# Fitting a minibinder to a LysR family regulator

How does one small protein cover aromatic rings, satisfy a polar strand and complement a cluster of arginines? That is the problem at this site on a LysR family transcriptional regulator from Alphaproteobacteria. All structures and binding effects here are computed, not measured.

Our target: MKETAKFPDSIELRHLRYFIAAAEHGSFRKAGSSLGLSQSAISRCIADLEDRMGASLFHRHAWGVSQTFAGQRFLHRARRAIKTIDEGAHEVAAAGRSEQGRGQCPGWWCRRPRAEPSA

Our starting binder: GMTITEILKKMMKEVEELRKQAEDYAKKNASKEKLEELLAEIKRFKKEAKELKDAAGSLDEEEEIMYLYLMNNYDFLINGVKKMLKKQ

Folding the sequences together gives this model.
């Protein structure tokens, strides 16, 4: 049978995180520093992403990197994807906090639902 | 006349020429005067792109991606030329 699209299976969240950091810093070295990773780890992850996409996402210069148009197109989508995930996680966390006084509370995070002033 | 999309595409070709010029200036250790001229030119292109977006009022999604491409590359080039000027 024909295979389904591989896009979700071939691109991982770390690809997005490393790519966004590289784009925002304009430097693989600085992106690595910001993430607690080596420059070579960032470079390899970006190269792997570019191979999977079939397109170069960055121009490489002596003073750093800048996005190709393909890179900018992907950056636009990657940022929206991360924002959507973060918003969803925030909504879940807010709903859990709202339910602490009315609903069931998971034991591990209700241990200290409110900081005491004298503590 | 030209649509907003056609103007943005023209600007994308122009920013590629600016990028090549900045690379050439870095390789050849261009004079302070040439670097200052290039910096002013890049800032002028950036201002024109902002004015285009403001005049358009809104951009569709593809045009927005083109605009962000331009702005990110103008900022990258401005930073690069400023670094070259500090080495002078």
């Amino acid at each position: 049978m024909k295979e389904t699209a591989k896009f979700p299976d071939s691109i991982e969240l770390r690809h997005l995180r490393y790519f966004i950091a590289a784009a925002e810093h304009g430097s693989f070295r600085k992106a690595g520093s910001s993430l607690g990773l080596s420059q070579s780890a960032i470079s390899r992850c970006i190269a792997d992403l570019e191979d999977r996409m079939g397109a170069s996402l960055f121009h490489r210069h002596a003073w750093g990197v800048s996005q190709t148009f393909a890179g900018q197109r992907f950056l636009h989508r990657a940022r929206r994807a991360i924002k959507t995930i973060d918003e969803g996680a925030h909504e879940v966390a807010a709903a859990g906090r709202s339910e602490q006084g009315r609903g069931q509370c998971p034991g591990w995070w209700c241990r200290r639902p409110r900081a005491e002033p004298s503590a | 006349g030209m649509t907003i999309t056609e103007i943005l595409k023209k600007m994308m070709k122009e920013v590629e020429e600016l990028r090549k010029q900045a690379e050439d200036y870095a390789k050849k250790n261009a004079s302070k005067e040439k670097l200052e001229e290039l910096l002013a030119e890049i800032k002028r292109f950036k201002k024109e792109a902002k004015e285009l977006k403001d005049a358009a009022g809104s951009l569709d999604e593809e045009e927005e991606i083109m605009y962000l491409y331009l702005m990110n590359n103008y900022d990258f080039l401005i930073n690069g030329v400023k670094k070259m000027l500090k080495k002078q």

Each candidate alters the best design so far and is compared with it. Swaps are always in the binder, and are dropped unless I say otherwise.

## E to D at position 61, F to W at 76, L to M at 77, K to N at 83

E61 pairs with target R77 and R80, F76 covers the target's W63 loop, L77 grazes it, and K83 sits near target K30. The predicted effect is strongly affinity-reducing. Binder D61 reaches only R80 and binder N73 loses its hydrogen bonds, perhaps displaced by the larger tryptophan.

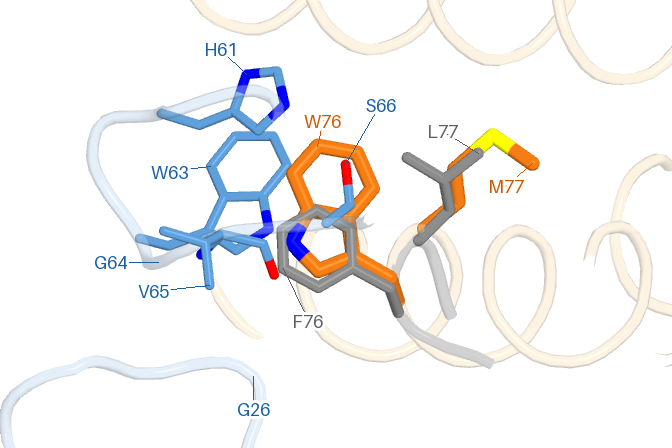
Swaps at 76 (F to W) and 77 (L to M) near target W63, with old side chains gray, new ones orange and target residues blue. In every panel, a dashed line is a polar contact in that particular model; the description keeps to bonds found in a majority of the models.

## A to H at position 26, F to A at 45, L to D at 68, D to N at 75

A26 grazes target W63 and L68 meets target Q72; the others lack lasting contacts. The computed call is a gain, so all four carry forward. Binder H26 now lies against W63, while binder N72 moves its hydrogen bond from target Q72 to Q67. Either might help.

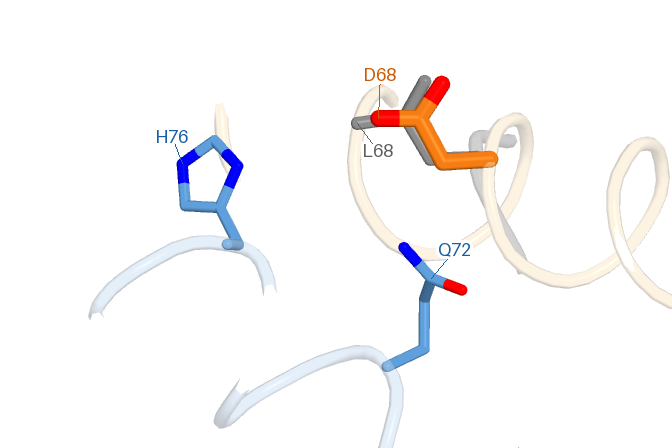
L to D at position 68, beside target Q72 and H76.

## E to Y at position 23, E to Q at 63, Y to F at 69

E23 brushes target H61 and W63, E63 has no steady partner, and Y69 covers target T68, F69 and Q72. Expect binding on par with the best design so far. Y23 meets target H61, and the new phenylalanine keeps all three partners, suggesting that position's hydroxyl is dispensable.

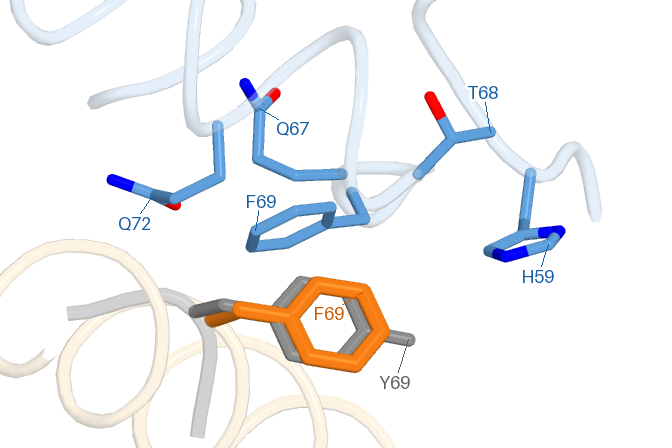
Y to F at position 69, beside target T68, F69 and Q72.

## I to Q at position 65, Y to F at 69, M to W at 84

I65 and Y69 sit against the target helix, and M84 against target W63. In summary, a predicted setback. Polar Q65 scarcely reaches that helix and salt bridges to target R73 and R80 disappear, so isoleucine may seat this region.

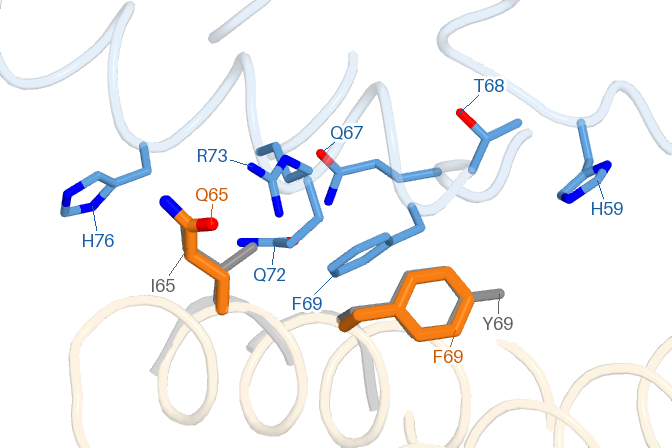
Swaps at 65 (I to Q) and 69 (Y to F), near target F69 and Q72.

## E to Y at position 23, E to Y at 61, M to V at 66, F to W at 76

E23 skims the target loop and F76 covers it; E61 pairs with target arginines, and M66 touches target F69. The model labels this sharply affinity-reducing. Y61 hydrogen-bonds to target R77, probably a poor substitute for salt bridges.

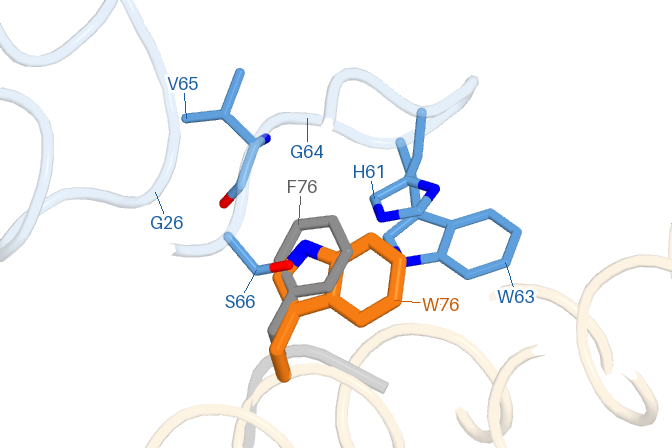
F to W at position 76, beside target W63 and V65.

## M to I at position 12, E to R at 61, Y to A at 69, F to K at 76

M12 and Y69 contact target F69, E61 the arginines, and F76 the loop. The predicted call is a large loss. No reliable binding arrangement emerges; charge repulsion and lost aromatic surface are plausible causes.

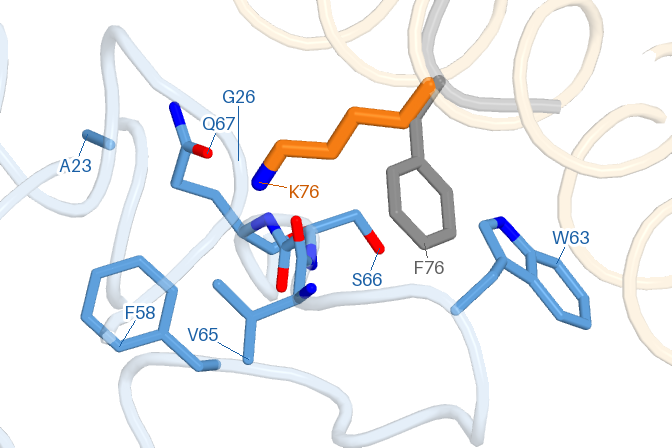
F to K at position 76, overlaid on the earlier pose near target W63.

## M to Q at position 12, R to Y at 19, A to I at 22, F to L at 76

Along binder helix 1, M12 meets target F69, R19 target H59 and H61, and A22 target W63, which binder F76 also touches. We expect much weaker binding. The model cannot place this variant confidently, leaving the cause open.

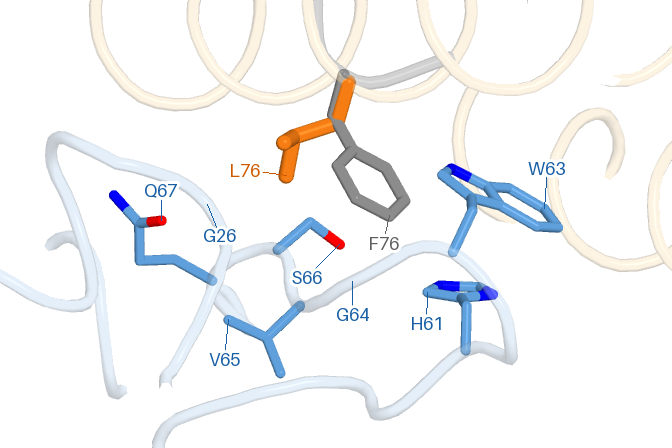
F to L at position 76, beside target W63 and S66.

## R to F at position 19, E to Q at 61, D to L at 68

R19 meets target H59 and H61, E61 the arginines, and D68 target Q72. Overall, a major predicted setback. F19 shifts toward target S66, binder N73 loses its hydrogen bonds, and neutral Q61 forms no salt bridges. Both losses probably matter.

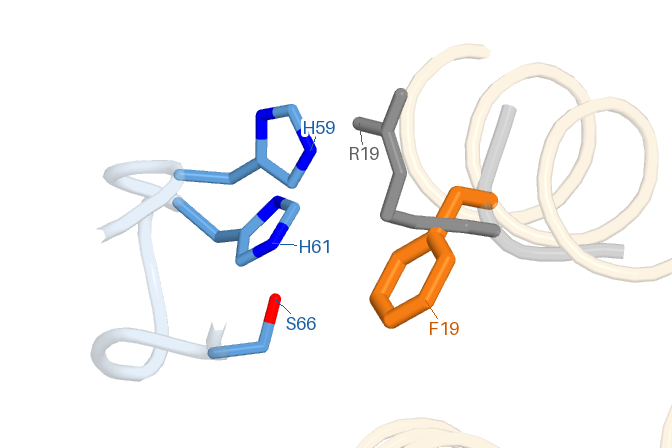
R to F at position 19, beside target H59, H61 and S66.

## R to Y at position 19, A to L at 22, F to Y at 76

The original residues surround the target's W63 loop and adjoining strands. The prediction is strongly affinity-reducing. Both tyrosines add hydrogen bonds, while binder N72 loses one to target Q67, which hardly explains such a drop.

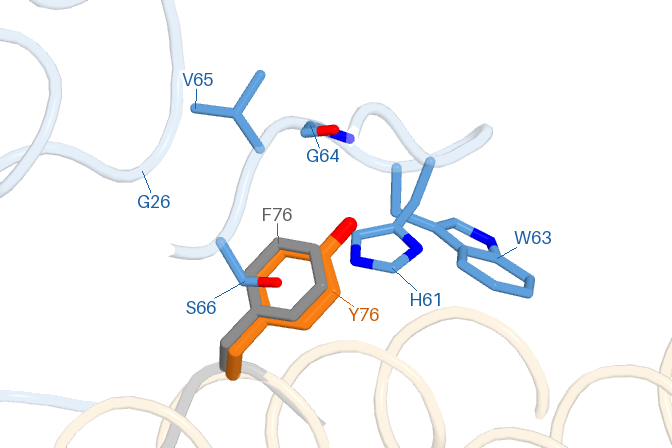
F to Y at position 76, beside target W63 and G64.

## E to Q at position 16, A to K at 22, E to F at 62, M to L at 84

E16 grazes target H59, A22 and M84 touch target W63, and E62 pairs with target R73. The computed call is a heavy loss. Placement becomes uncertain, though removing that charge pair may contribute.

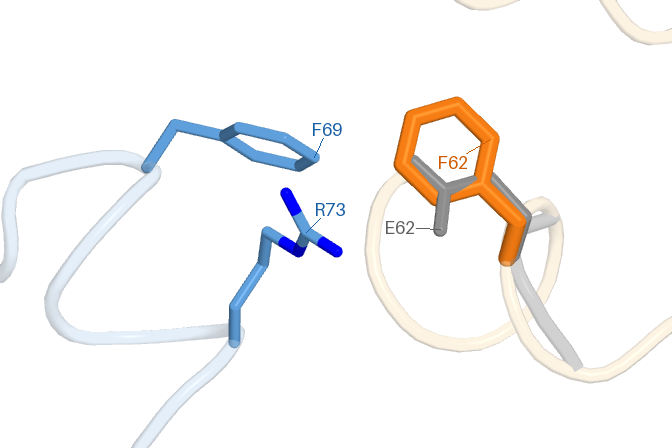
E to F at position 62, beside target F69 and R73.

## R to S at position 19, E to L at 23, M to L at 66, D to N at 68

R19 and, faintly, E23 touch target H61; M66 meets target F69, and D68 target Q72. Far weaker binding is expected. Little S19 loses target H59 and only skims H61, possibly the main cost.

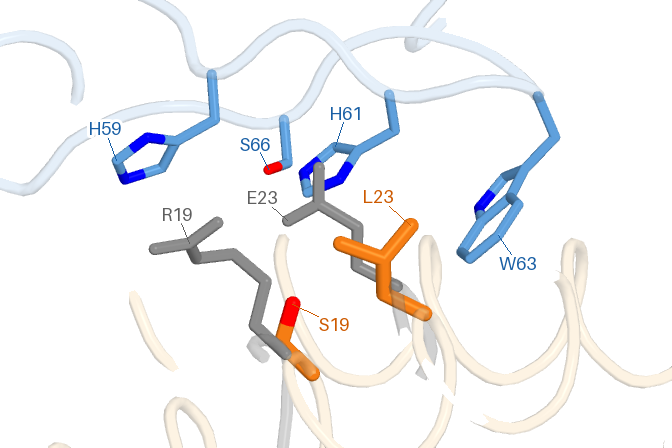
Swaps at 19 (R to S) and 23 (E to L), near target H59 and H61.

## M to I at position 12, E to I at 61, N to Q at 72, N to E at 73

M12 touches target F69, E61 pairs with the arginines, and both asparagines hydrogen-bond to target Q67's backbone. In short, a severe modelled setback. Binder I61 disengages and E73 loses the backbone bond, presumably because glutamate's side chain lacks a donor.

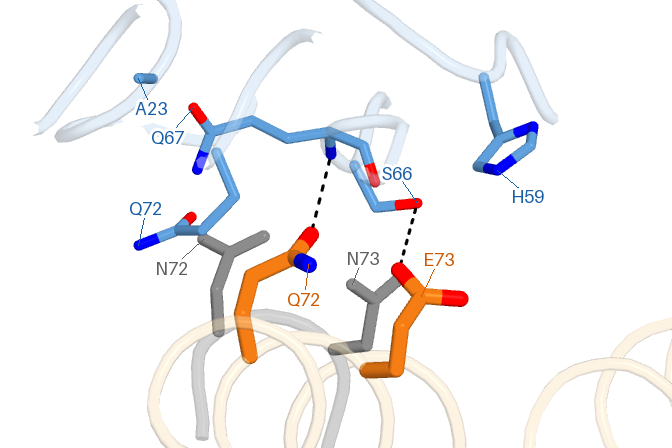
Swaps at 72 (N to Q) and 73 (N to E), near target S66 and Q67.

## I to K at position 7, E to Y at 23, I to M at 78

E23 only brushes target H61 and W63, and neither isoleucine holds the target. The prediction is affinity-enhancing, and all three carry forward. Binder Y23 rests against both rings, a plausible benefit, although the same swap appeared in a neutral candidate earlier.

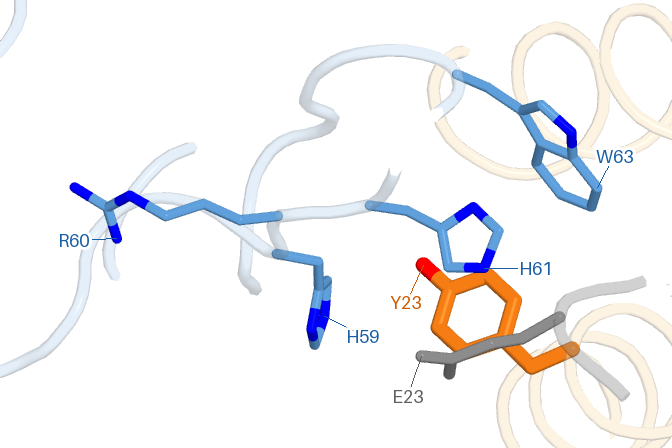
E to Y at position 23, beside target H61 and W63.

## R to K at position 19, E to F at 61, D to T at 68, F to N at 76

R19 now hydrogen-bonds to target H59 and S66; E61 and D68 face the target helix, F76 the loop. The predicted call is a steep loss. Without a trustworthy structure, we can only suspect the missing charges and loop packing.

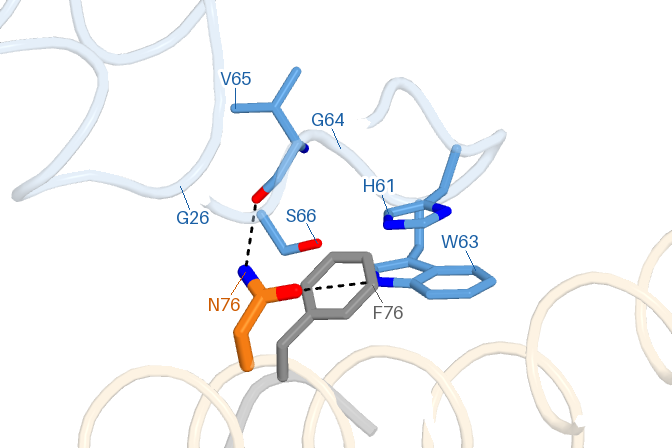
F to N at position 76, beside target W63 and V65.

## R to K at position 19, M to S at 66, Y to G at 69

R19 holds the target strands, while M66 and Y69 flank target F69. Expect much weaker binding. The complex is uncertain, but serine and glycine probably leave that ring uncovered.

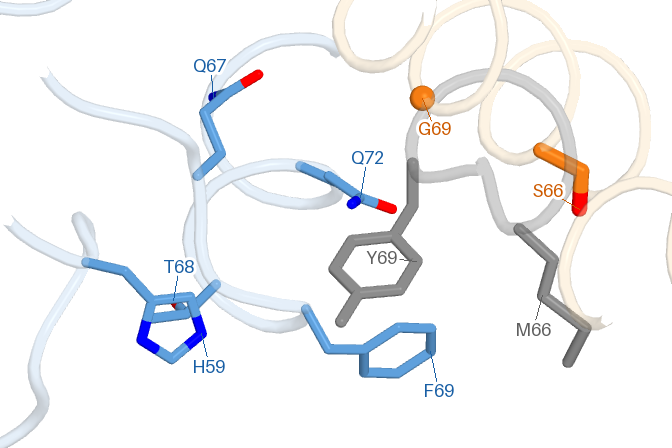
Swaps at 66 (M to S) and 69 (Y to G), near target F69.

## R to I at position 19, E to D at 62, F to Y at 76

R19 holds the target strands, E62 target R73, and F76 the loop. The summary is a predicted setback. Binder D62 keeps the salt bridge, but I19 disengages and N72 loses its backbone bond, which are likelier causes.

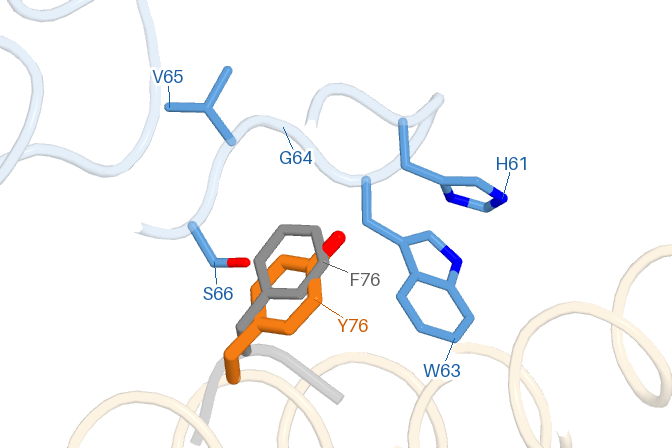
F to Y at position 76, beside target W63 and S66.

## R to K at position 19, I to V at 65, Y to L at 69, N to R at 73

R19 and N73 share target S66, while I65 and Y69 cover target F69. The model rates this strongly affinity-reducing. Both S66 bonds vanish and binder V65 misses F69, suggesting damage to polar and nonpolar contacts alike.

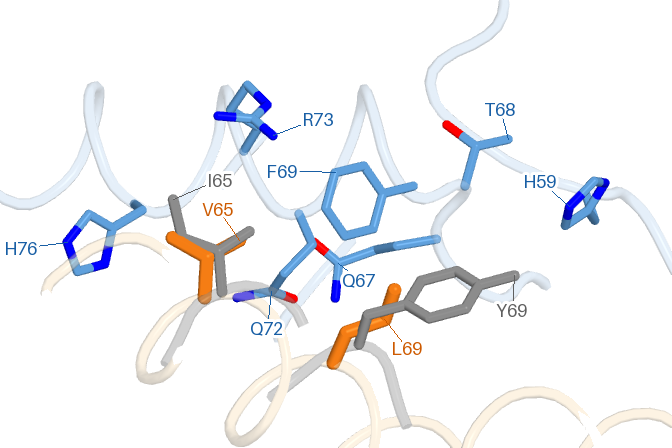
Swaps at 65 (I to V) and 69 (Y to L), near target F69 and Q72.

## Y to F at position 23, H to R at 26, N to L at 73, F to Y at 76

The three rings surround target W63, and N73 bonds to target S66 and Q67. The computed call is a large loss. Contact with W63 survives, but leucine cannot make asparagine's hydrogen bonds, a likely cost.

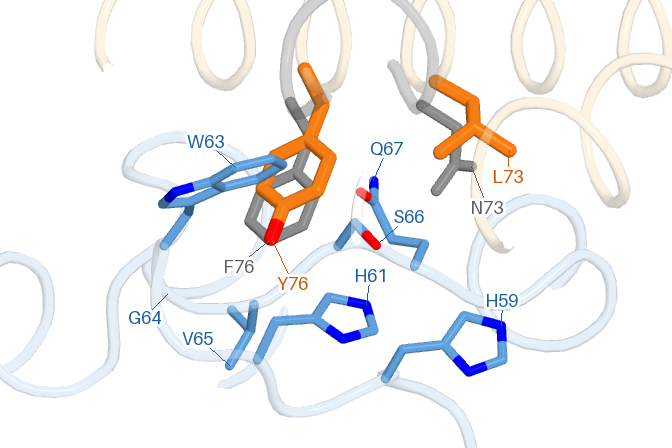
Swaps at 73 (N to L) and 76 (F to Y), near target W63 and S66.

## R to K at position 19, A to L at 22, N to T at 73, F to P at 76

R19 and N73 bond to target S66, while A22 and F76 touch target W63. Far weaker binding is predicted. Binder T73 disengages, and P76 retains only S66 and may distort helix 3.

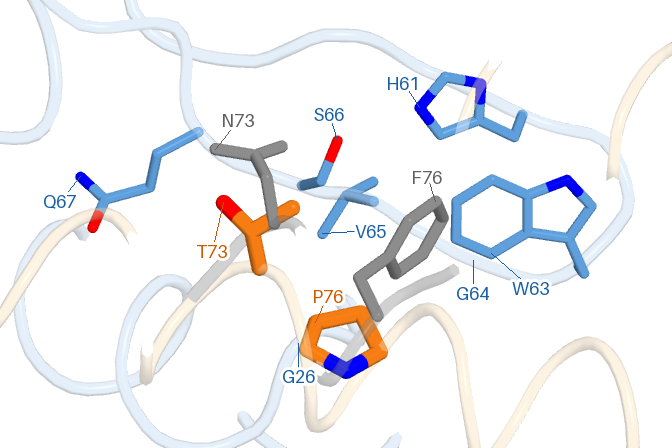
Swaps at 73 (N to T) and 76 (F to P), near target W63 and S66.

## What this target wants

The overall best design: GMTITEKLKKMMKEVEELRKQAYDYHKKNASKEKLEELLAEIKRAKKEAKELKDAAGSLDEEEEIMYDYLMNNYNFLMNGVKKMLKKQ

It carries K7, Y23, H26, A45, D68, N75 and M78. Its interface is confidently modelled, and its predicted binding far exceeds the starting design's.

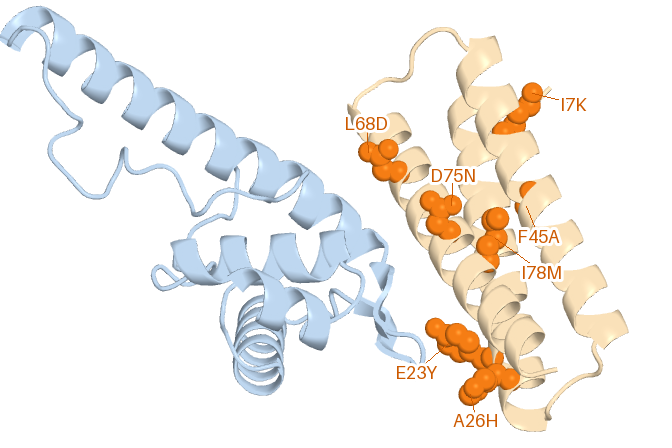
The final complex, with the target pale blue, the binder pale orange and changed side chains as orange spheres.

Because swaps came in groups, each position's role remains an inference. Against the target's arginines, the predictions favor glutamates at binder positions 61 and 62, with reach apparently important at 61. Around target F69, they favor a nonpolar cradle of binder M12, I65, M66 and an aromatic ring at 69.

Along the target strands, they favor hydrogen bonds from binder R19, N72 and N73. Around target W63, they favor binder F76, supported by rings at 23 and 26, small A22 and M84.

They argue against removing those acids, shrinking the cradle, or replacing binder R19, N73 or F76. Every candidate that changed one of those three, even conservatively, is predicted to bind more weakly.